User: The target is a NIL domain-containing protein from Cyanobacteriota, possibly just one domain of it, and the binder is an antibody Fv.

Target sequence: MTFNRYQPLNRIRLRLEIPASSYQDPILSRLVSDFKLVVNITAAQLHQTLESYCDVELQGTPQQINQGLSYLRSINVRLTGKPNAAEDDWY

Starting design: VH: QVQLQESGPGLVKPSETLSLTCTVSGFSSSKFGVHWVRQAPGKGLEWLGVIHYNGIKNYNTPFTSRLTISVDTSKNQFSLKLSSVTAADTAVYYCARTRKKAFLHWGQGTLVTVSS VL: EIVLTQSPDFQSVTPKEKVTITCRASQSVRNDLHWYQQKPDQSPKLLIKHASTLQSGIPSRFSGSGSGTDFTLTINSLEAEDAATYYCQQSYIIERTFGQGTKLEIK

The two are predicted to dock like this:
């Protein structure tokens, strides 16, 4: 039996809808460097003049993830949640 | 089956803090979030925010300065606190849970009246 | 914010007739649009999920269609029990929004 001295990392799946006005923001770099998240890109469609999307898995503590989500909202990135499993919903 | 039930005081004085609890049962996985939705008398539905069982959360933008949503996993209780209330915060408050992003499970709702 | 505008706000309908309620989104929500029924003093009840998928236990007279910005809820042969308020709701982004509601009454 494991003792709970471990700070387990959470993983959430999201689609980031990135407006054209935020195209040049280094979003993924800041999620890693400023918010200490592990970011795994699972799909992307990038445009300079149209809305882009990026599907990601974010891994971190709940506090780190909450701060990262607040940052994304502050730069007008729209967030869609994805289920981790068929029966489970994050959002 | 999944069940949600809201509880809390029915009357809150202006400028004070509204506090509600949602107790969730009947789940087999802890990978879910609880949403809060309210409905002013005779009005439509307004989404307030969501918190996942693990503490990851999002608030509706107009409420970010007044709203706190939390979870106590030892009691399977989700809490909502709304500070500095006015008569405009009078509403039936629901907690709800999604299945594939749609609100499948709802509590019965609890009326909170903000009045002197 | 994604604004959902329903039409009509109110409709009085003869039993057995076909009823159509529309929902227009201020930007594309793809198929992440759901319909709920709410009777007085009750919680909302999910009818249609993802624009067109009938929720288990809902009568087949209910159907939904549309994608992107324009959505329709249809009740093919109205029953007396269908008198209620109907709401559309988008889940495309985490911050959900609801339409203002459409109240149906039976003549």
């Amino acid at each position: 039996m494991t003792f709970n001295r471990y700070q387990p990392l959470n993983r959430i799946r999201l689609r980031l809808e990135i407006p054209a006005s935020s195209y040049q923001d280094p979003i993924l770099s800041r999620l890693v460097s400023d918010f200490k998240l592990v970011v795994n890109i699972t799909a992307a469609q990038l445009h300079q003049t149209l809305e882009s999307y990026c599907d990601v898995e974010l891994q971190g503590t709940p506090q780190q993830i909450n701060q990262g989500l607040s940052y994304l909202r502050s730069i007008n990135v729209r967030l869609t949640g994805k289920p981790n499993a068929a029966e489970d919903d994050w959002y | 089956q999944v069940q949600l039930q809201e509880s809390g005081p029915g009357l809150v004085k202006p400028s004070e803090t509204l506090s509600l609890t949602c107790t969730v049962s009947g789940f087999s996985s802890s990978k879910f979030g609880v949403h809060w939705v309210r409905q002013a008398p005779g009005k439509g539905l307004e989404w307030l925010g969501v918190i996942h069982y693990n503490g990851i959360k999002n608030y509706n933008t107009p409420f970010t300065s007044r709203l706190t949503i939390s979870v106590d996993t030892s009691k399977n209780q989700f809490s909502l606190k709304l500070s500095s209330v006015t008569a405009a915060d009078t509403a039936v408050y629901y907690c709800a849970r999604t299945r594939k992003k749609a609100f499948l499970h709802w509590g019965q709702g609890t009326l909170v009246t903000v009045s002197s | 914010e994604i604004v959902l505008t329903q039409s009509p706000d109110f409709q009085s309908v003869t039993p057995k007739e076909k009823v159509t309620i529309t929902c227009r989104a201020s930007q594309s929500v793809r198929n992440d649009l759901h319909w709920y029924q709410q009777k007085p003093d009750q919680s909302p009840k999910l009818l249609i999920k993802h624009a067109s998928t009938l929720q288990s236990g809902i009568p087949s007279r209910f159907s939904g269609s549309g994608s992107g910005t324009d959505f329709t809820l249809t009740i093919n042969s109205l029953e007396a029990e269908d008198a209620a308020t109907y709401y559309c709701q988008q889940s495309y982004i985490i911050e959900r929004t609801f339409g203002q509601g459409t109240k149906l009454e039976i003549k």

Where do they meet?

Reply: The target's site spans a helical face including Pro62, Ile65, Asn66 and Arg73, strand residues including Asn10, Glu17 and Arg78 to Gly81, and a tail where acidic Glu87, Asp88 and Asp89 precede Trp90 and Tyr91. All structures and binding effects here are computed, not measured. Numbering is sequential along each chain, without an antibody scheme. Each design is built on and compared with the reference, the best so far.

User: What does heavy-chain Gly33Glu/Ile56Leu with light-chain Tyr92Arg do?

Reply: Computed binding goes down sharply. In the reference, heavy-chain Gly33 shares a backbone hydrogen bond with target Asp89, heavy-chain Ile56 nestles among target Asn10, Pro62, Ile65 and Trp90, and light-chain Tyr92 hydrogen-bonds to target Glu17. Glutamate might be repelled by the acidic tail, but the new complex is too uncertain to tell.

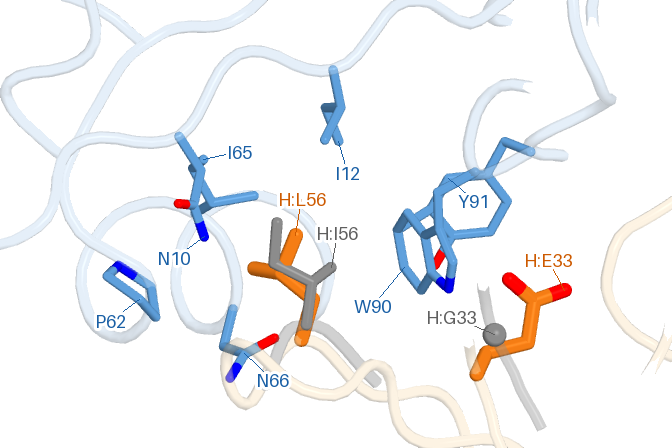
Heavy-chain Gly33Glu/Ile56Leu, with old side chains gray, new ones orange, and target residues including Asn10, Ile65 and Trp90 blue. Only one of the repeated predictions is pictured each time, with dashes for its possible hydrogen bonds; the text goes by what most predictions agree on, which may be fewer bonds.

User: And heavy-chain Val50Lys/Asn58Asp with light-chain Arg96Tyr?

Reply: This design is predicted to bind much more weakly. Heavy-chain Val50 and light-chain Arg96 originally meet target Tyr91, while heavy-chain Asn58 hydrogen-bonds to target Arg73. No reliable arrangement emerges, so the cost of burying lysine's charge is only a possible explanation.

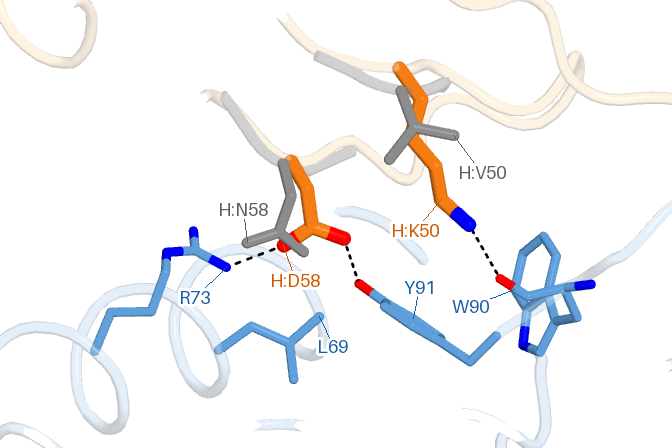
Heavy-chain Val50Lys/Asn58Asp beside target Arg73, Trp90 and Tyr91.

User: What about heavy-chain Asn54Arg with light-chain Ile94Asn?

Reply: Computed binding goes down. Heavy-chain Asn54 starts out hydrogen-bonded to target Asn10. Light-chain Ile94 pairs its backbone with target Leu79 and rests against that residue and Tyr91. Polar asparagine may suit this hydrophobic patch poorly, though the new contacts cannot be trusted.

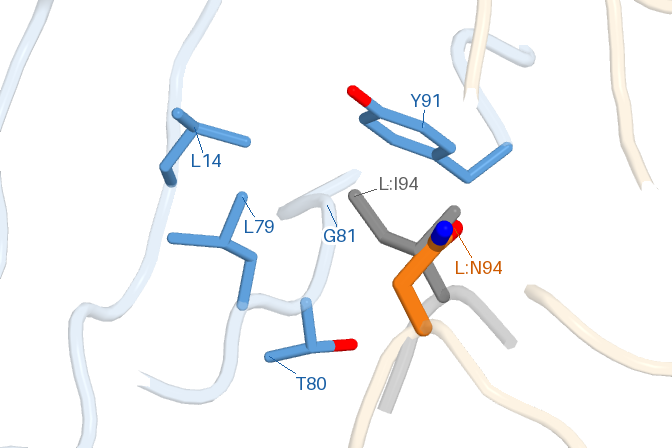
Light-chain Ile94Asn near target Leu79, Thr80 and Tyr91.

User: Heavy-chain Gly33Glu with light-chain Ile93Lys?

Reply: It is predicted to bind more weakly, again without a dependable structure. Light-chain Ile93 lies against target Arg78, so lysine there, like glutamate near target Asp89, could bring like charges together.

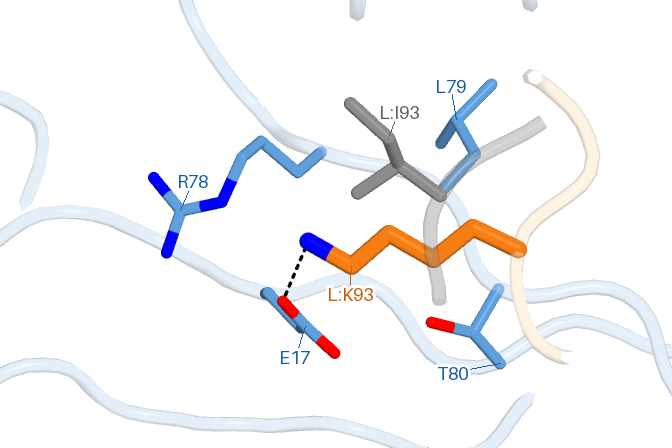
Light-chain Ile93Lys with target Glu17, Arg78 and Thr80.

User: How does heavy-chain Asn54Ser with light-chain Arg30Phe/Glu95Gly fare?

Reply: Computed binding is about the same, so the start remains the reference. Serine gives up the hydrogen bond to target Asn10 and glycine the salt bridge to target Arg73, while phenylalanine removes a positive charge near target Arg15. The losses and the relief may cancel, or each may matter little.

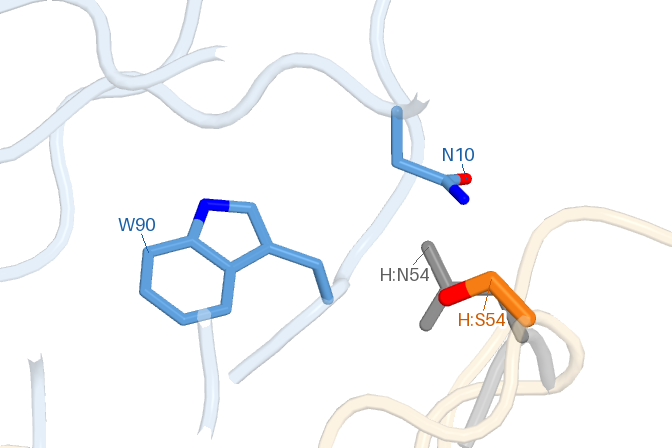
Heavy-chain Asn54Ser beside target Asn10 and Trp90.

User: And heavy-chain His52Tyr with light-chain Tyr92His?

Reply: Predicted binding is essentially unchanged, and neither is kept. Heavy-chain Tyr52 reaches target Tyr91 as well as Trp90, but heavy-chain Val50 loses its hold on that tyrosine. Light-chain His92 only grazes target Glu17 and Thr80, without the former hydrogen bond.

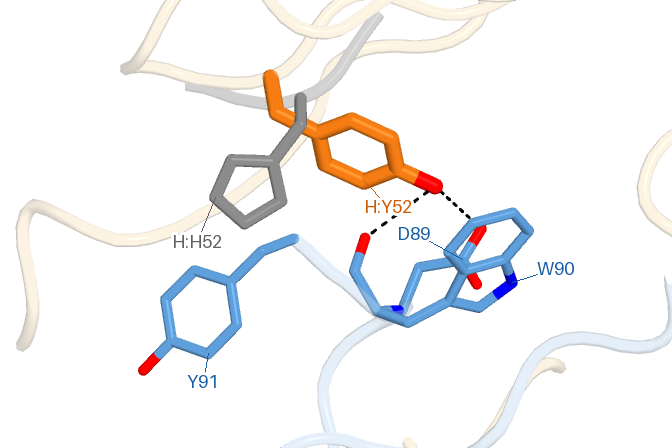
Heavy-chain His52Tyr with target Asp89, Trp90 and Tyr91.

User: What happens with heavy-chain Phe32Tyr/Lys57Phe?

Reply: Computed binding goes up, making this the reference. Heavy-chain Phe57 keeps the backbone hydrogen bond to target Asn66 and adds packing against it, as a flat ring can against an amide. Heavy-chain Tyr32, like the phenylalanine before it, only skims the tail. Position 57 thus seems the likelier contributor, although the substitutions are not separated.

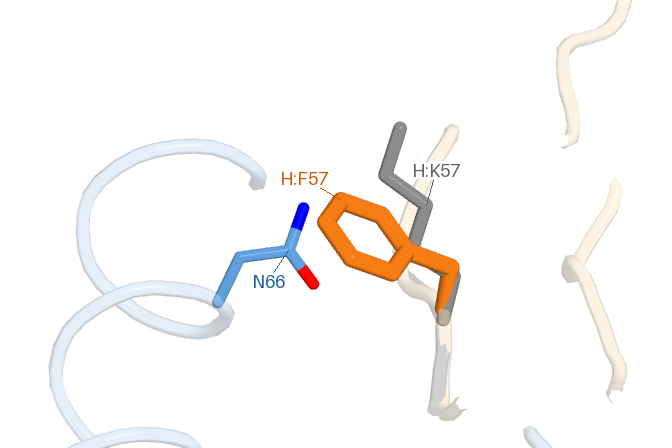
Heavy-chain Lys57Phe next to target Asn66.

User: What about light-chain Ile93Leu/Arg96Pro?

Reply: The design is predicted to bind more tightly, and both substitutions enter the reference. Leucine rests on target Arg78 as isoleucine did, while proline surrenders arginine's hydrogen bond and packing with target Tyr91. Light-chain Tyr92 and Ile94 now press on target Thr80, and heavy-chain His52 on target Asp89. A resettled light-chain loop may outweigh the loss.

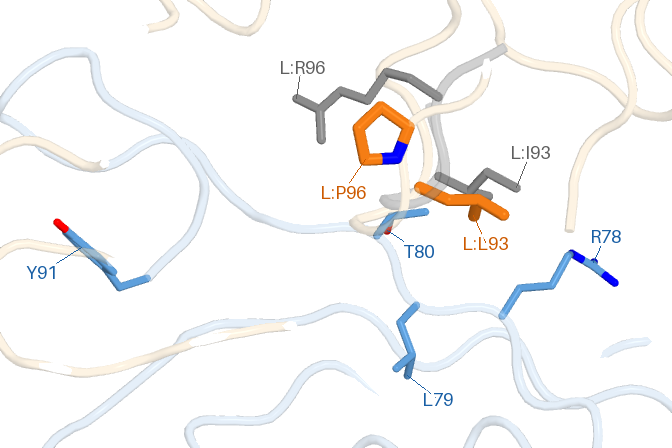
Light-chain Ile93Leu/Arg96Pro with target Arg78, Thr80 and Tyr91.

User: Heavy-chain Gly33Ala/Phe57Tyr?

Reply: Computed binding holds roughly steady, and the reference stays. Alanine merely brushes target Asp89. Tyrosine covers target Pro62 and Asn66 just as phenylalanine does, suggesting that either ring is acceptable.

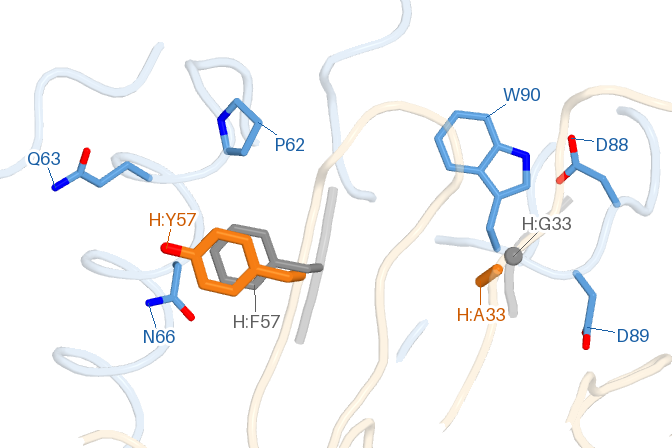
Heavy-chain Gly33Ala/Phe57Tyr with target Pro62, Asn66 and Asp89.

User: How about heavy-chain Asn54Tyr with light-chain Tyr92Gln?

Reply: This pair is predicted to bind more weakly. Heavy-chain Tyr54 makes fuller contact with target Asn10, but light-chain Gln92 loses the hydrogen bond to target Glu17 and the packing there and at Thr80. Losing the ring may matter, though histidine also loosened these contacts without a net penalty.

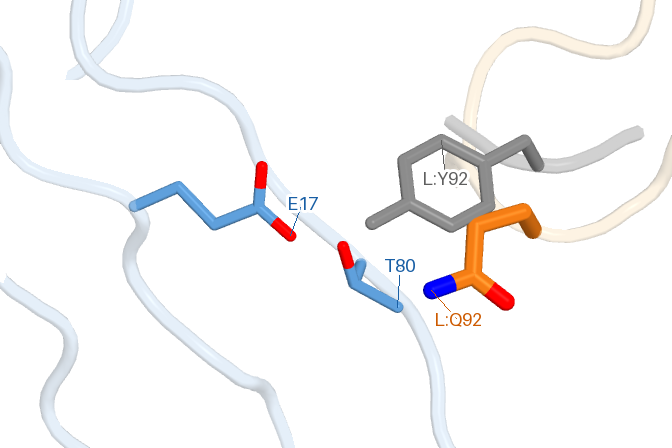
Light-chain Tyr92Gln beside target Glu17 and Thr80.

User: And heavy-chain Tyr32Asn/Phe57Lys with light-chain Leu93Ile?

Reply: Computed binding goes down. Heavy-chain Asn32 gains contact with target Asp89, but heavy-chain Lys57 offers only a backbone hydrogen bond to target Asn66 in place of the ring's packing. Light-chain Ile93 still meets target Arg78, while its neighbour Ile94 leaves target Thr80. Either reversion could contribute.

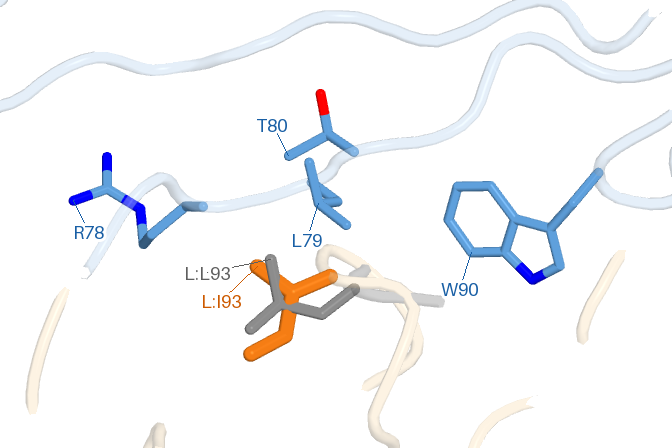
Light-chain Leu93Ile near target Arg78, Leu79 and Thr80.

User: What does heavy-chain Tyr53Ile/Phe57Leu do?

Reply: The antibody is predicted to bind more weakly, and it shifts on the target. Heavy-chain Ile53 grazes target Tyr91, where tyrosine had no lasting contact, and heavy-chain Leu57 lets go of target Pro62 and Asn66. Hydrophobicity alone may not be enough at position 57.

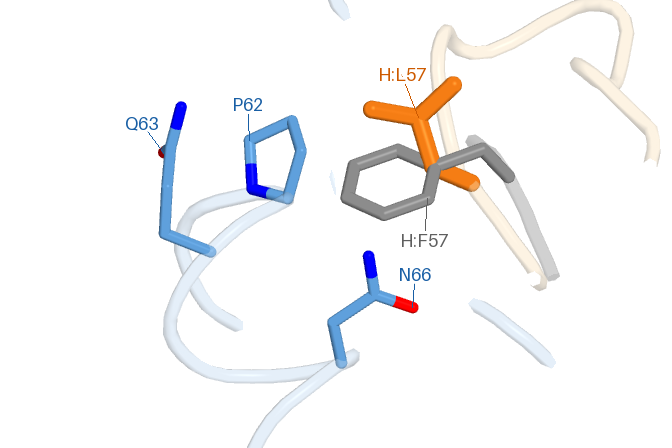
Heavy-chain Phe57Leu with target Pro62, Gln63 and Asn66.

User: Heavy-chain Asn54Thr/Phe57Ile/Asn58Thr?

Reply: Computed binding goes down a long way. Heavy-chain Thr54 settles against target Asn10, but heavy-chain Ile57 holds target Asn66 only through a backbone hydrogen bond. Heavy-chain Thr58 loses asparagine's hydrogen bond to target Arg73 and its packing with Trp90. Loosening adjacent grips on the helix plausibly explains the drop.

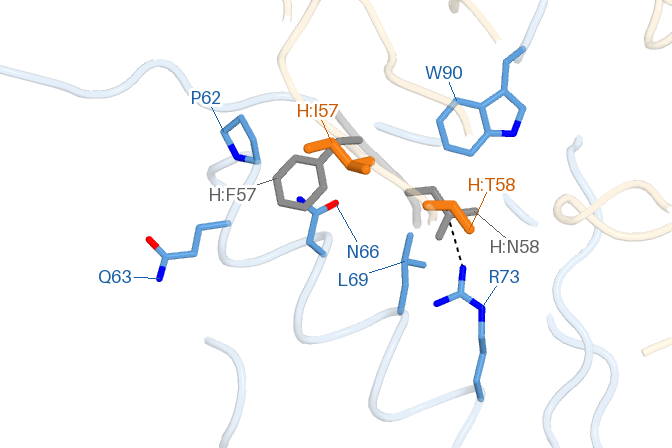
Heavy-chain Phe57Ile/Asn58Thr with target Asn66, Arg73 and Trp90.

User: What about heavy-chain Tyr32Lys/Arg99His with light-chain Tyr92Trp?

Reply: It is predicted to bind far more weakly, in an altered position. Heavy-chain Lys32 brushes target Glu87 instead of Asp88, and heavy-chain His99 loses arginine's faint contact with that glutamate. Light-chain Trp92 lacks the hydrogen bond to target Glu17 and scarcely reaches Thr80. Its bulk may fit poorly, but the movement obscures individual effects.

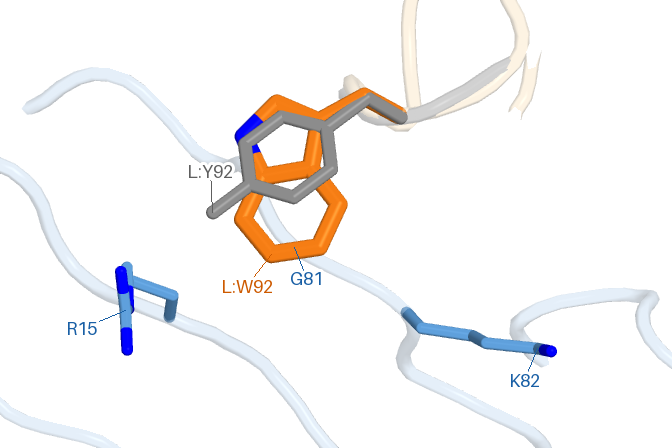
Light-chain Tyr92Trp near target Arg15, Gly81 and Lys82, with the old binder overlaid on the new pose.

User: And heavy-chain Gly55Leu/Phe57Tyr with light-chain Leu93Gln?

Reply: Computed binding goes down, which the contacts do not explain. Heavy-chain Leu55 gains packing against target Pro62 and a backbone hydrogen bond to Asn66. Heavy-chain Tyr57 stays on target Asn66, and light-chain Gln93 on target Arg78.

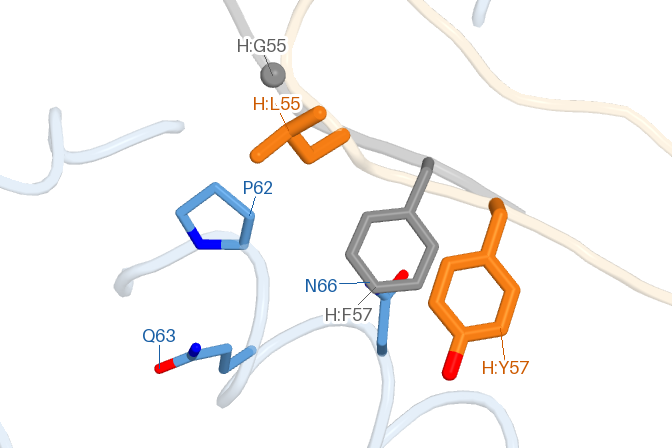
Heavy-chain Gly55Leu/Phe57Tyr beside target Pro62, Gln63 and Asn66.

User: How does heavy-chain Tyr32Phe/Asn54Thr with light-chain Pro96Arg fare?

Reply: It is predicted to bind more tightly and becomes the reference. Light-chain Arg96 again lies against target Tyr91 and hydrogen-bonds to its backbone, with heavy-chain His35 and Val50 joining around the same residue. Heavy-chain Thr54 sits more firmly on target Asn10, while heavy-chain Phe32 has no stable contact. Enclosing the target's final residue may help, but no substitution can be credited alone.

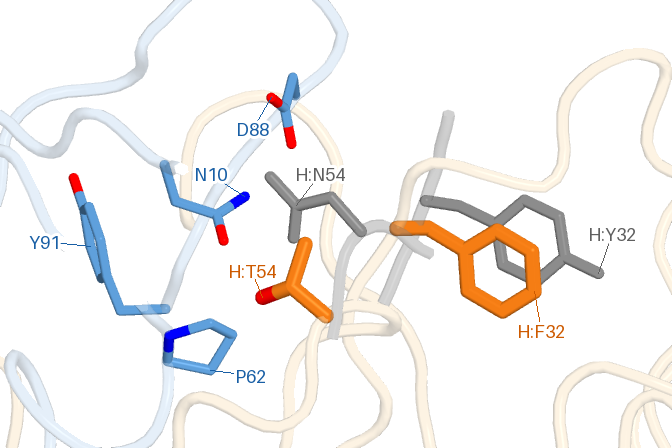
Heavy-chain Tyr32Phe/Asn54Thr with target Asn10, Pro62, Asp88 and Tyr91.

User: What happens with heavy-chain His52Tyr/Ile56Gln/Phe57Leu?

Reply: Computed binding goes down steeply, and the antibody moves. Heavy-chain Tyr52 spreads along the tail but lacks histidine's hydrogen bond to target Asp88. Glutamine leaves isoleucine's pocket for target Arg11 and Ile12, and leucine abandons target Asn66. A polar side chain probably suits that largely hydrophobic pocket poorly.

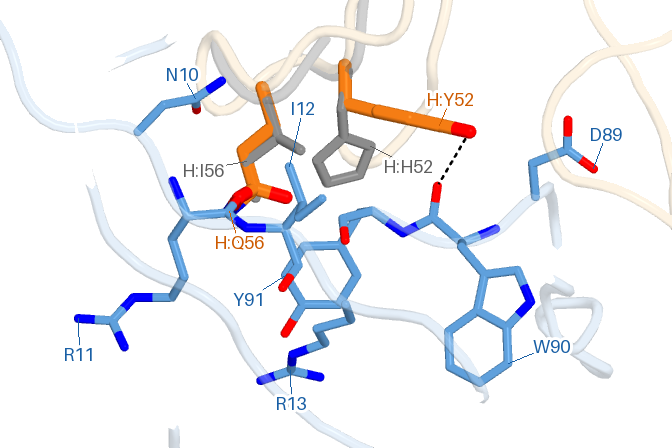
Heavy-chain His52Tyr/Ile56Gln near target Arg11, Ile12, Trp90 and Tyr91, with the old binder overlaid on the new pose.

User: And heavy-chain Ile56Leu with light-chain Leu93Phe/Arg96Met?

Reply: This design is predicted to bind much more weakly. Heavy-chain Leu56 stays in the pocket but trades target Trp90 for Tyr91. Light-chain Phe93 extends beyond target Arg78 to Glu17 and Thr80, while light-chain Met96 and heavy-chain His35 and Val50 all lose target Tyr91. A looser hold on the tail may be responsible, although the earlier proline design improved without the arginine.

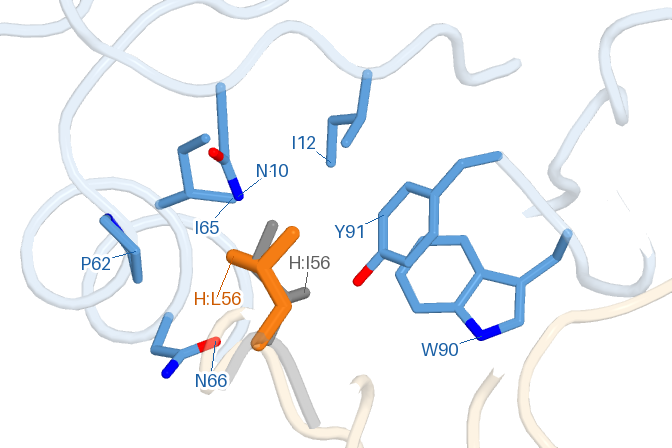
Heavy-chain Ile56Leu among target Asn10, Pro62, Ile65, Trp90 and Tyr91.

User: Which design comes out best overall?

Reply: The one carrying heavy-chain Asn54Thr/Lys57Phe and light-chain Ile93Leu relative to the start. It is predicted to bind far more tightly than the starting design, with a confidently modelled interface.

Final design: VH: QVQLQESGPGLVKPSETLSLTCTVSGFSSSKFGVHWVRQAPGKGLEWLGVIHYTGIFNYNTPFTSRLTISVDTSKNQFSLKLSSVTAADTAVYYCARTRKKAFLHWGQGTLVTVSS VL: EIVLTQSPDFQSVTPKEKVTITCRASQSVRNDLHWYQQKPDQSPKLLIKHASTLQSGIPSRFSGSGSGTDFTLTINSLEAEDAATYYCQQSYLIERTFGQGTKLEIK

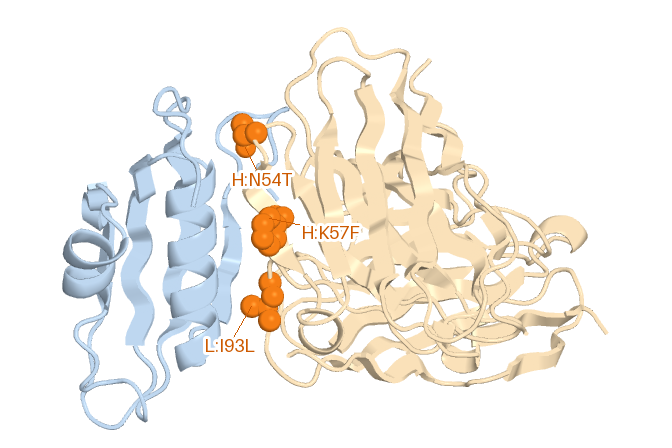
The whole final complex, with the target pale blue, the binder pale orange and side chains that differ from the start as orange spheres.

User: What does this target want from a binder?

Reply: Because substitutions come in groups, preferences at single positions are inferences. At the helix, the predictions favor heavy-chain Ile56 in the pocket formed by target Asn10, Pro62, Ile65 and Trp90, an aromatic ring at heavy-chain 57 against target Asn66, and heavy-chain Asn58 hydrogen-bonding to target Arg73. Small polar residues suit heavy-chain 54.

Along the strands, they favor light-chain Tyr92 at target Glu17 and Thr80, light-chain Leu93 on target Arg78, and hydrophobic light-chain Ile94 pairing with target Leu79. At the tail, heavy-chain His52, Thr98, Arg99 and Lys101 offer hydrogen bonds or positive charge to the acidic stretch, while heavy-chain His35 and Val50 and light-chain Arg96 surround target Tyr91.

The predictions disfavor designs with glutamate at heavy-chain 33, lysine at heavy-chain 50, bulky residues at heavy-chain 54 or 55, a nonaromatic residue at heavy-chain 57, or replacements for heavy-chain Ile56 or Asn58. In the light chain, they argue against arginine, glutamine or tryptophan at 92 and asparagine at 94.